# Side-chain changes in an antibody Fv against the nitrite reductase (NADH) small subunit

The surface covered by the binder on the small subunit of nitrite reductase (NADH) consisted of strands, adjoining loops and a little helix. It combined exposed hydrophobic side chains with acidic and basic ones.

Target sequence: MTLTATHPASAPHAVTGTATASEQAAWHPVCPLDRLEPLWAEAALVAGEQLAVVRLPSDEVLAVSHWDPYANAPVMARGIVGSRQGRPTLASPLHKQVYDLATGQCLTDPALRLATFPVRVRDRIVEVRAA

Starting Fv: VH: QVQLVQSGAEVKKPGASVKVSCKAFGYTFADYYMHWVRQAPGQGLEWVGWIFPEMNFARYAQKFQGRVTMTRDTSISTAYMELSRLRSDDTAVYYCARPYDGVGSDFDSWGQGTMVTVSS VL: DIQMTQSPSSVSASVGDRVTIACQASQYIESFLNWYQQRPGKAPQLLIYAASSLQSGVPSRFSGSGSGTDFTLTINSLQPEDFATYYCQQSFSFYYTFGGGTKLEIK

Here is the predicted structure of the unmutated complex.
């Protein structure tokens, strides 16, 4: 016979187990949406990741790595927001490599890619899911 | 070859408005920021603002906030700058300029300039 | 606003001379600095971007250096066509600003 608890224990001393990657990739609040100037990339540090966060005039928000893989330097938040055939882009300030903000793919060098990060806006707070 | 062609000279009285046009040739107009820079006679260069035609979004130097409006018509590849409530110290040559790769502020192509004279 | 201070405001020099022009930013701007040449009655032309990168078609006698707040344009072995006004411009901020200019005159 086995007793079944109807409510699990809430104690922080869980039995030995491993945290999954999904627990470490939680949504992190970054800033109020109003803190971001449209078409201006901002640097952010989220869960140890350096990010470039971009608000579009539509209030869509995108996040990519701050590290430019071409320059091997944390410069992407200094980049310029643009477009190529309606796709929003971020151009590296140092070497003019142009990255698709949604996918991270470099449009000027197919071997290069920025890491991208999911973004959502809840109650006018920008949140990013960092790995 | 990239070319920016501006409208002709204007003479205005204080309190009036002026609208300068800049027609673009030889590139994809919507993908390039368009900047406006002015130069008073015998003076240096002064940035007025930019417009991004694809998103129809503009930013202005603080000095011009509330007096300048930048617009565009992508169907004719033309940018516009309108400056209102003109003063005599708005007398200048007004240039349009675009950045090299459509982004940034390294202006590699400039219009010929439009002289705007404000006199009472 | 980032203020850009150029010095000197004017320079007299002879063909063949070496000239340096200084530009100082009111705050750290990394290497986000451009240099322009403007001949009388003409629109400015880009010489140097990103502090030290030479624009296509610009003669190698032009060079730029510096980072942070202090920048220099150098013209080696001046030519007659180099007598013009030179402007620095910061591209660090979306609210761009130019230096006051340096007029290079023939001695």
């Amino acid at each position: 016979m086995t007793l079944t608890a109807t409510h699990p224990a809430s104690a922080p001393h869980a039995v030995t187990g491993t945290a999954t990657a999904s627990e470490q990739a939680a949504w992190h609040p970054v800033c109020p949406l109003d803190r971001l100037e449209p078409l201006w990339a901002e640097a952010a540090l989220v869960a140890g990741e350096q990010l470039a966060v971009v608000r579009l005039p539509s209030d869509e928000v995108l996040a990519v790595s701050h590290w430019d893989p071409y320059a091997n330097a944390p410069v992407m938040a200094r980049g310029i927001v643009g477009s190529r055939q309606g796709r929003p882009t971020l151009a590296s300030p140092l070497h003019k490599q142009v990255y698709d903000l949604a996918t991270g793919q470099c449009l000027t060098d197919p071997a290069l890619r920025l890491a991208t990060f999911p973004v959502r806006v809840r109650d006018r707070i920008v949140e990013v899911r960092a790995a | 070859q990239v070319q920016l062609v501006q409208s002709g000279a204007e003479v205005k009285k204080p309190g009036a408005s002026v609208k300068v046009s800049c027609k673009a040739f030889g590139y994809t107009f919507a993908d390039y920021y368009m900047h406006w820079v002015r130069q008073a006679p015998g003076q240096g260069l002064e940035w007025v603002g930019w417009i991004f035609p694809e998103m129809n979004f503009a930013r202005y130097a603080q000095k011009f906030q509330g007096r300048v409006t930048m617009t565009r018509d992508t169907s004719i590849s033309t940018a516009y700058m309108e400056l209102s409530r003109l003063r005599s110290d708005d007398t200048a040559v007004y240039y349009c300029a675009r950045p090299y790769d459509g982004v940034g502020s390294d202006f590699d192509s400039w219009g010929q300039g439009t002289m705007v004279t404000v006199s009472s | 606003d980032i203020q850009m201070t150029q010095s000197p405001s004017s320079v007299s020099a002879s063909v063949g001379d070496r000239v340096t022009i200084a530009c100082q930013a009111s705050q750290y701007i990394e290497s986000f600095l451009n240099w322009y040449q403007q001949r009388p009655g003409k629109a400015p032309q880009l010489l140097i971007y990103a502090a030290s990168s030479l624009q296509s078609g610009v003669p190698s006698r032009f060079s730029g250096s510096g980072s942070g707040t202090d920048f220099t344009l150098t013209i080696n072995s001046l030519q007659p066509e180099d007598f013009a006004t030179y402007y620095c411009q910061q591209s660090f901020s979306f609210y761009y600003t130019f230096g006051g200019g340096t007029k290079l005159e023939i001695k």

All structures and binding effects described here were computed, not measured. Residues were numbered sequentially along each chain rather than by an antibody scheme, with VH and VL marking those of the binder. Each variant was built from, and compared with, the best design up to that point, called the reference.

## VH tyrosine 33 to leucine and methionine 55 to leucine

VH Tyr33, in CDR-H1, lay against target Ile80 and Val81 and hydrogen-bonded to the latter's backbone, while VH Met55, in CDR-H2, touched target Pro57. With leucine at both positions, the binder was predicted to bind far less avidly.

No reliable pose emerged, and the variant was set aside. Leucine cannot make a side-chain hydrogen bond, which may have mattered at VH position 33, but the two effects could not be separated.

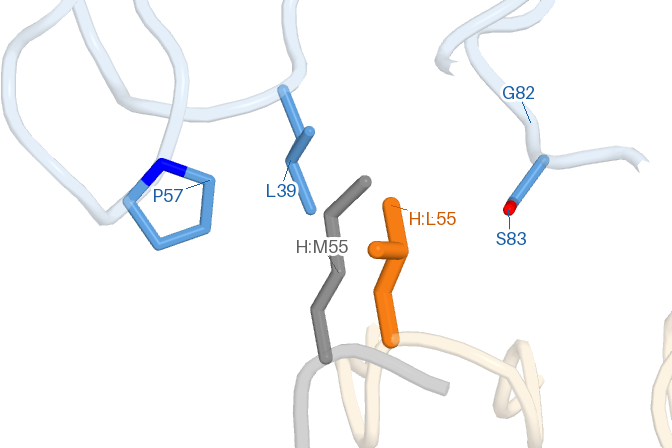
VH methionine 55 to leucine, with the old side chain gray, the new one orange, and target Leu39, Pro57, Gly82 and Ser83 blue. Each close-up shows one of several predicted models, with close polar atoms joined by dashes; the description keeps to bonds found in a majority of the models.

## VH serine 105 to arginine

VH Ser105, in CDR-H3, had no lasting contact with the target. Changing it to arginine made for a far better predicted binder, which became the reference.

The arginine hydrogen-bonded to the backbone of target Arg78 and rested against target Ile80, although the backbone hydrogen bond from VH Asp101 to target Arg84 disappeared. Its length probably carried a hydrogen-bond donor to a site beyond the reach of serine while covering hydrophobic surface.

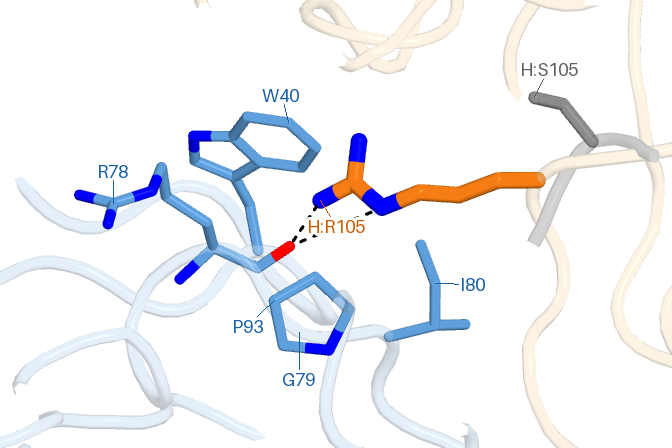
VH serine 105 to arginine, with target Trp40, Arg78, Gly79, Ile80 and Pro93.

## VH tryptophan 50 to valine

VH Trp50, in CDR-H2, leaned on target Leu39. With valine there, computed affinity showed no real departure from the reference, and tryptophan was kept.

Valine made no stable contact, and VL Phe94 also parted from target Leu39. However, VH Met55 reached that leucine, and VH Arg105 gained contact with target Trp40 and a hydrogen bond to the target Gly79 backbone. These adjustments may have offset the missing ring.

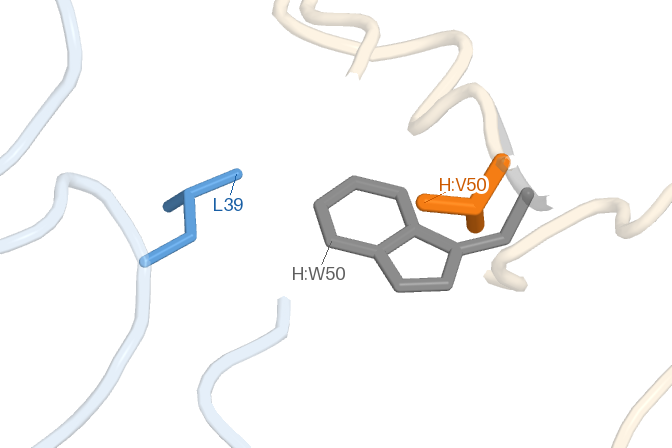
VH tryptophan 50 to valine, beside target Leu39.

## VL phenylalanine 94 to valine

This variant placed valine in CDR-L3, where VL Phe94 had touched target Leu39, Trp40 and Ile80. Modelled binding was essentially unaffected, and the reference stood.

Of those partners valine retained only Trp40, while VH Arg105 gained a hydrogen bond to the target Gly79 backbone. The ring's broader coverage apparently brought little net benefit.

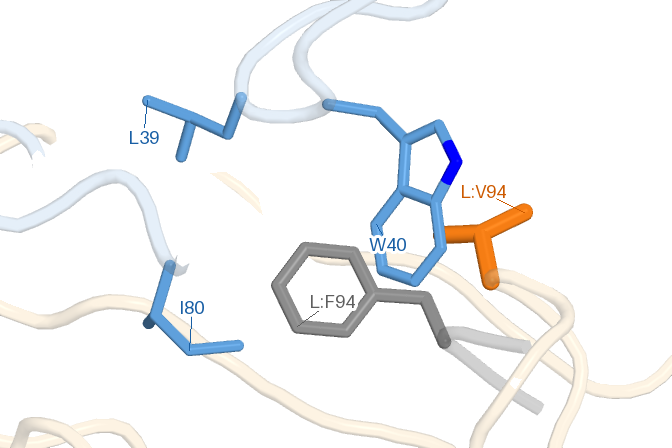
VL phenylalanine 94 to valine, with target Leu39, Trp40 and Ile80.

## VH methionine 55 to aspartate and aspartate 106 to glycine

VH Met55 touched target Pro57, and VH Asp106, in CDR-H3, formed a salt bridge with target Lys96. When they became aspartate and glycine, respectively, predicted engagement with the target faded sharply, and neither change was kept.

The binder could not be placed with confidence. A charge at a hydrophobic contact, removal of the salt-bridging carboxylate and a more flexible loop were all plausible causes, but none was isolated.

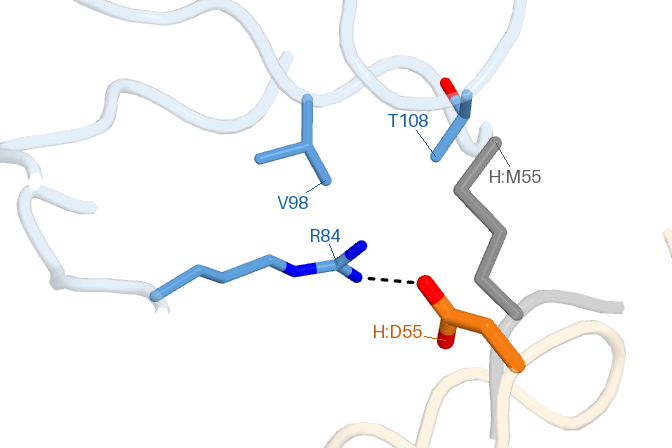
VH methionine 55 to aspartate, with the previous binder superimposed on the new pose and target Arg84, Val98 and Thr108 drawn.

## VH arginine 59 to glutamine

VH Arg59, in CDR-H2, formed a salt bridge with target Glu37. Glutamine brought predicted binding down relative to the reference, so arginine stayed.

Glutamine still hydrogen-bonded to the glutamate; elsewhere, VL Tyr95 met target Trp40 and VL Phe94 left target Leu39. A neutral hydrogen bond seemed an incomplete substitute for a charge pair.

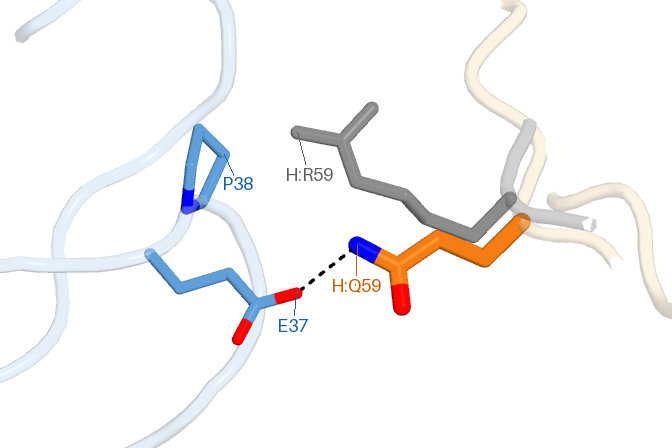
VH arginine 59 to glutamine, with target Glu37 and Pro38.

## VH glutamate 54 to aspartate and phenylalanine 57 to isoleucine

In CDR-H2, VH Glu54 grazed target Ser83 and Gly86, while VH Phe57 covered target Pro38, Leu39 and Pro57. With aspartate and isoleucine in their places, the binder was expected to bind less avidly, and the pair was dropped.

VH Asp54 hydrogen-bonded to target Ser83, but VH Asp31 lost its own bond to that serine. VH Ile57 kept only target Leu39, which VH Met55 joined and VL Phe94 left, and VL Glu30 lost its packing against target Arg78. Uncovering the prolines may have been costly, although the result belonged to both changes together.

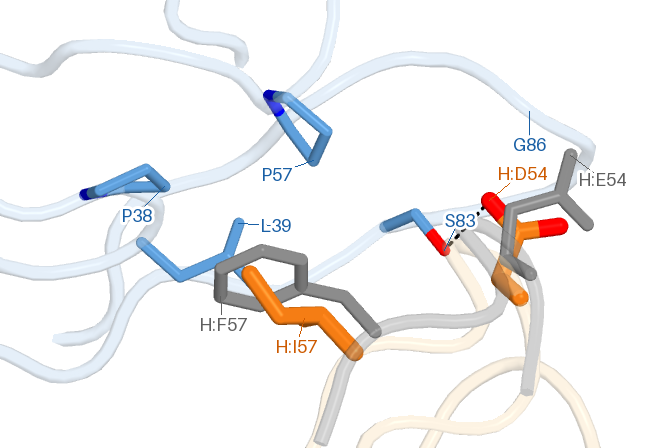
VH phenylalanine 57 to isoleucine and glutamate 54 to aspartate, with target Pro38, Leu39, Pro57, Ser83 and Gly86.

## VH valine 103 to alanine and arginine 105 to lysine

In the reference, VH Val103 of CDR-H3 only brushed target Ile80 and Ala91, while VH Arg105 engaged target Ile80 and the Arg78 backbone. Alanine and lysine at these positions made for a worse predicted binder and were not retained.

VH Ala103 skimmed target Ser92, Pro93, His95 and Lys96, and VH Tyr33 gained target Leu39. VH Lys105 lost both of arginine's contacts and made only glancing contact with target Lys96. This suggested that positive charge alone could not replace the guanidinium group, though the alanine may also have contributed.

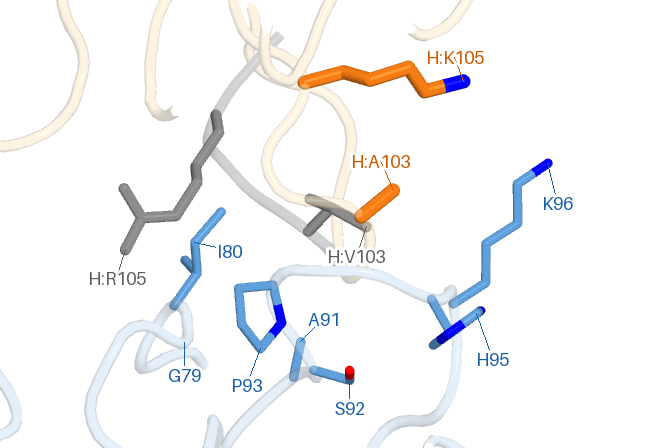
VH valine 103 to alanine and arginine 105 to lysine, with target Gly79, Ile80, Ala91, Ser92, Pro93, His95 and Lys96.

## VL phenylalanine 94 to lysine

VL Phe94 still lay against target Leu39, Trp40 and Ile80. With lysine there, computed affinity improved, and this variant became the reference.

Lysine kept contact with target Trp40 and lay along target Glu37, forming a salt bridge with it. VH Arg59 also settled against that glutamate and hydrogen-bonded to the target Pro38 backbone, and VH Met55 reached target Leu56. Since valine had preserved the tryptophan contact without benefit, the new charge pair was the likelier source of the gain.

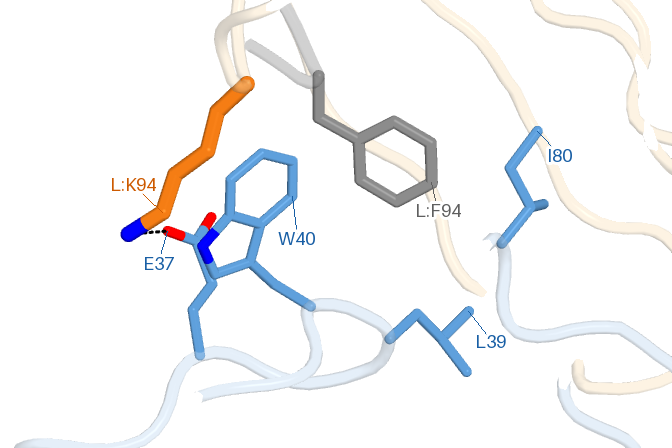
VL phenylalanine 94 to lysine, with target Glu37, Leu39, Trp40 and Ile80.

## VH tyrosine 100 to aspartate

Here aspartate replaced VH Tyr100, a CDR-H3 residue resting on target Lys96. Predicted binding was largely unaffected, and tyrosine remained.

Aspartate formed a salt bridge with the same lysine. The attraction may have been roughly cancelled by lost ring contact and the cost of drawing water away from the charges.

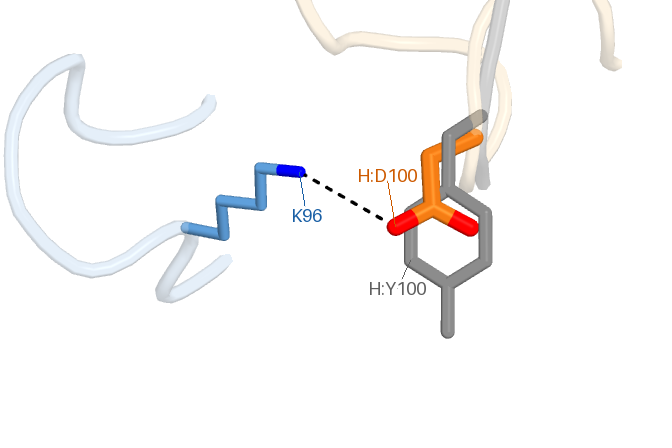
VH tyrosine 100 to aspartate, beside target Lys96.

## VH arginine 105 to leucine

VH Arg105 hydrogen-bonded to the target Arg78 backbone and touched target Ile80. The leucine variant's modelled engagement with the target weakened, so arginine was retained.

Leucine found no persistent partner. Taken with the serine and lysine variants, this single change implied that the site favored arginine's combination of reach and hydrogen bonding.

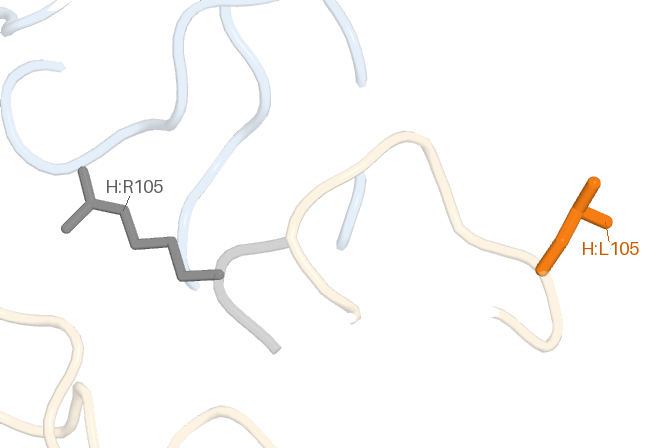
VH arginine 105 to leucine, with the previous binder superimposed on the new pose and no target residue near enough to draw.

## VH phenylalanine 57 to tyrosine

VH Phe57 spanned target Pro38, Leu39 and Pro57. Tyrosine left predicted binding about level with the reference, which was kept.

The new ring covered the same residues. The aromatic face therefore appeared to be the useful feature, with the hydroxyl merely tolerated.

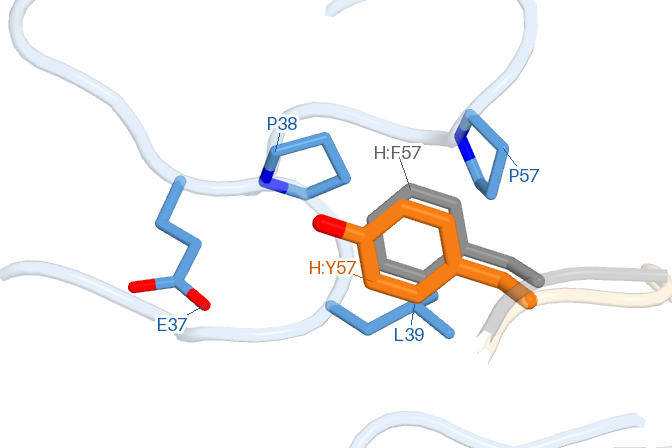
VH phenylalanine 57 to tyrosine, with target Glu37, Pro38, Leu39 and Pro57.

## VH phenylalanine 52 to methionine and glutamate 54 to arginine

VH Phe52, in CDR-H2, lay over target Leu39, Gly82 and Ser83, and VH Glu54 touched the same serine. With methionine and arginine in their places, the binder was expected to bind much as before, and neither change was carried forward.

VH Met52 kept target Leu39 and Ser83, and VH Arg54 touched target Ser83 and Gly86. VH Asp31 also nestled against the serine, whereas VH Met55 left target Leu56. Gains and losses plausibly balanced.

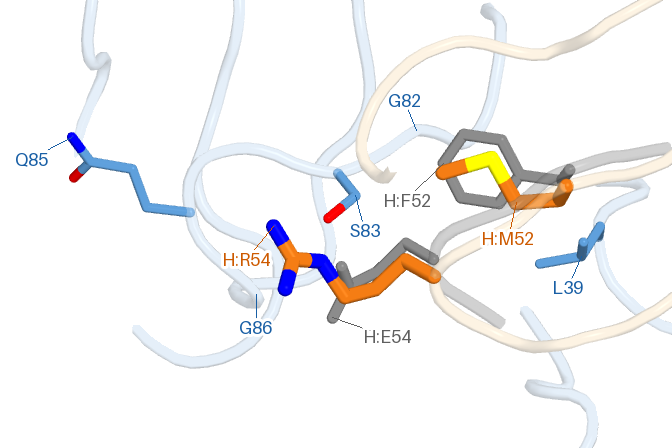
VH phenylalanine 52 to methionine and glutamate 54 to arginine, with target Leu39, Gly82, Ser83, Gln85 and Gly86.

## VH phenylalanine 57 to tyrosine and aspartate 101 to asparagine

VH Phe57 covered target Pro38, Leu39 and Pro57, and in this reference the backbone of VH Asp101, in CDR-H3, again hydrogen-bonded to target Arg84. Tyrosine and asparagine together made for a better predicted binder, which became the reference.

VH Tyr57 preserved the ring contacts, while VH Asn101 kept the backbone bond and added a side-chain hydrogen bond to target Arg84. Because tyrosine alone had made little difference, asparagine probably supplied the gain, although it was never examined separately.

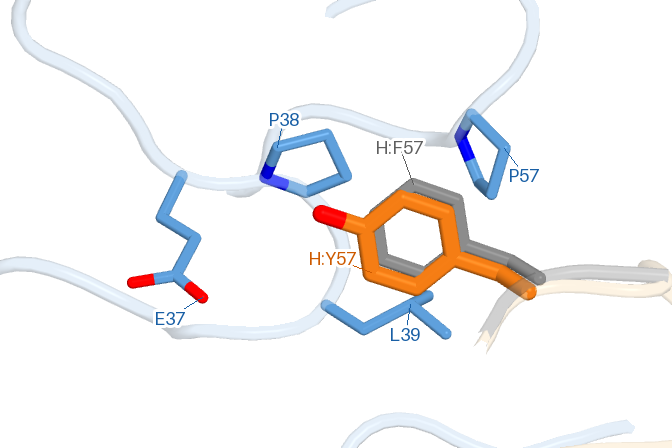
VH phenylalanine 57 to tyrosine in the paired variant, with target Glu37, Pro38, Leu39 and Pro57.

## The combined changes at VH 57, 101 and 105 and VL 94

The best design overall carried VH Tyr57, Asn101 and Arg105 together with VL Lys94. It was predicted to bind far better than the starting Fv, and its interface was modelled with confidence.

Final Fv: VH: QVQLVQSGAEVKKPGASVKVSCKAFGYTFADYYMHWVRQAPGQGLEWVGWIFPEMNYARYAQKFQGRVTMTRDTSISTAYMELSRLRSDDTAVYYCARPYNGVGRDFDSWGQGTMVTVSS VL: DIQMTQSPSSVSASVGDRVTIACQASQYIESFLNWYQQRPGKAPQLLIYAASSLQSGVPSRFSGSGSGTDFTLTINSLQPEDFATYYCQQSFSKYYTFGGGTKLEIK

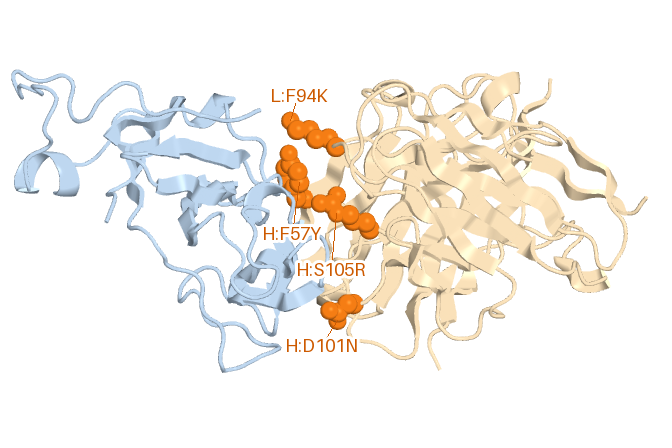
The whole final complex, with the target pale blue, the binder pale orange and side chains that differ from the start as orange spheres.

The predictions most clearly favored arginine at VH 105, reaching target Ile80 and the Arg78 backbone. They also favored positive charges at VH 59 and VL 94 around target Glu37 and, less directly, a neutral amide at VH 101 facing target Arg84 and an aromatic ring at VH 57 over the target prolines. VL Glu30 and Phe32 also contacted target Arg78 but were never varied, while VH 50, 52, 54 and 100 tolerated certain replacements without gain.

The predictions argued against serine or leucine at VH 105, probably lysine too, and against glutamine at VH 59. The largest losses came when VH Met55 was replaced together with either VH Tyr33 or VH Asp106. The cautious reading was therefore to keep a hydrogen-bonding aromatic at VH 33, methionine at VH 55 and an acid at VH 106, opposite target Lys96.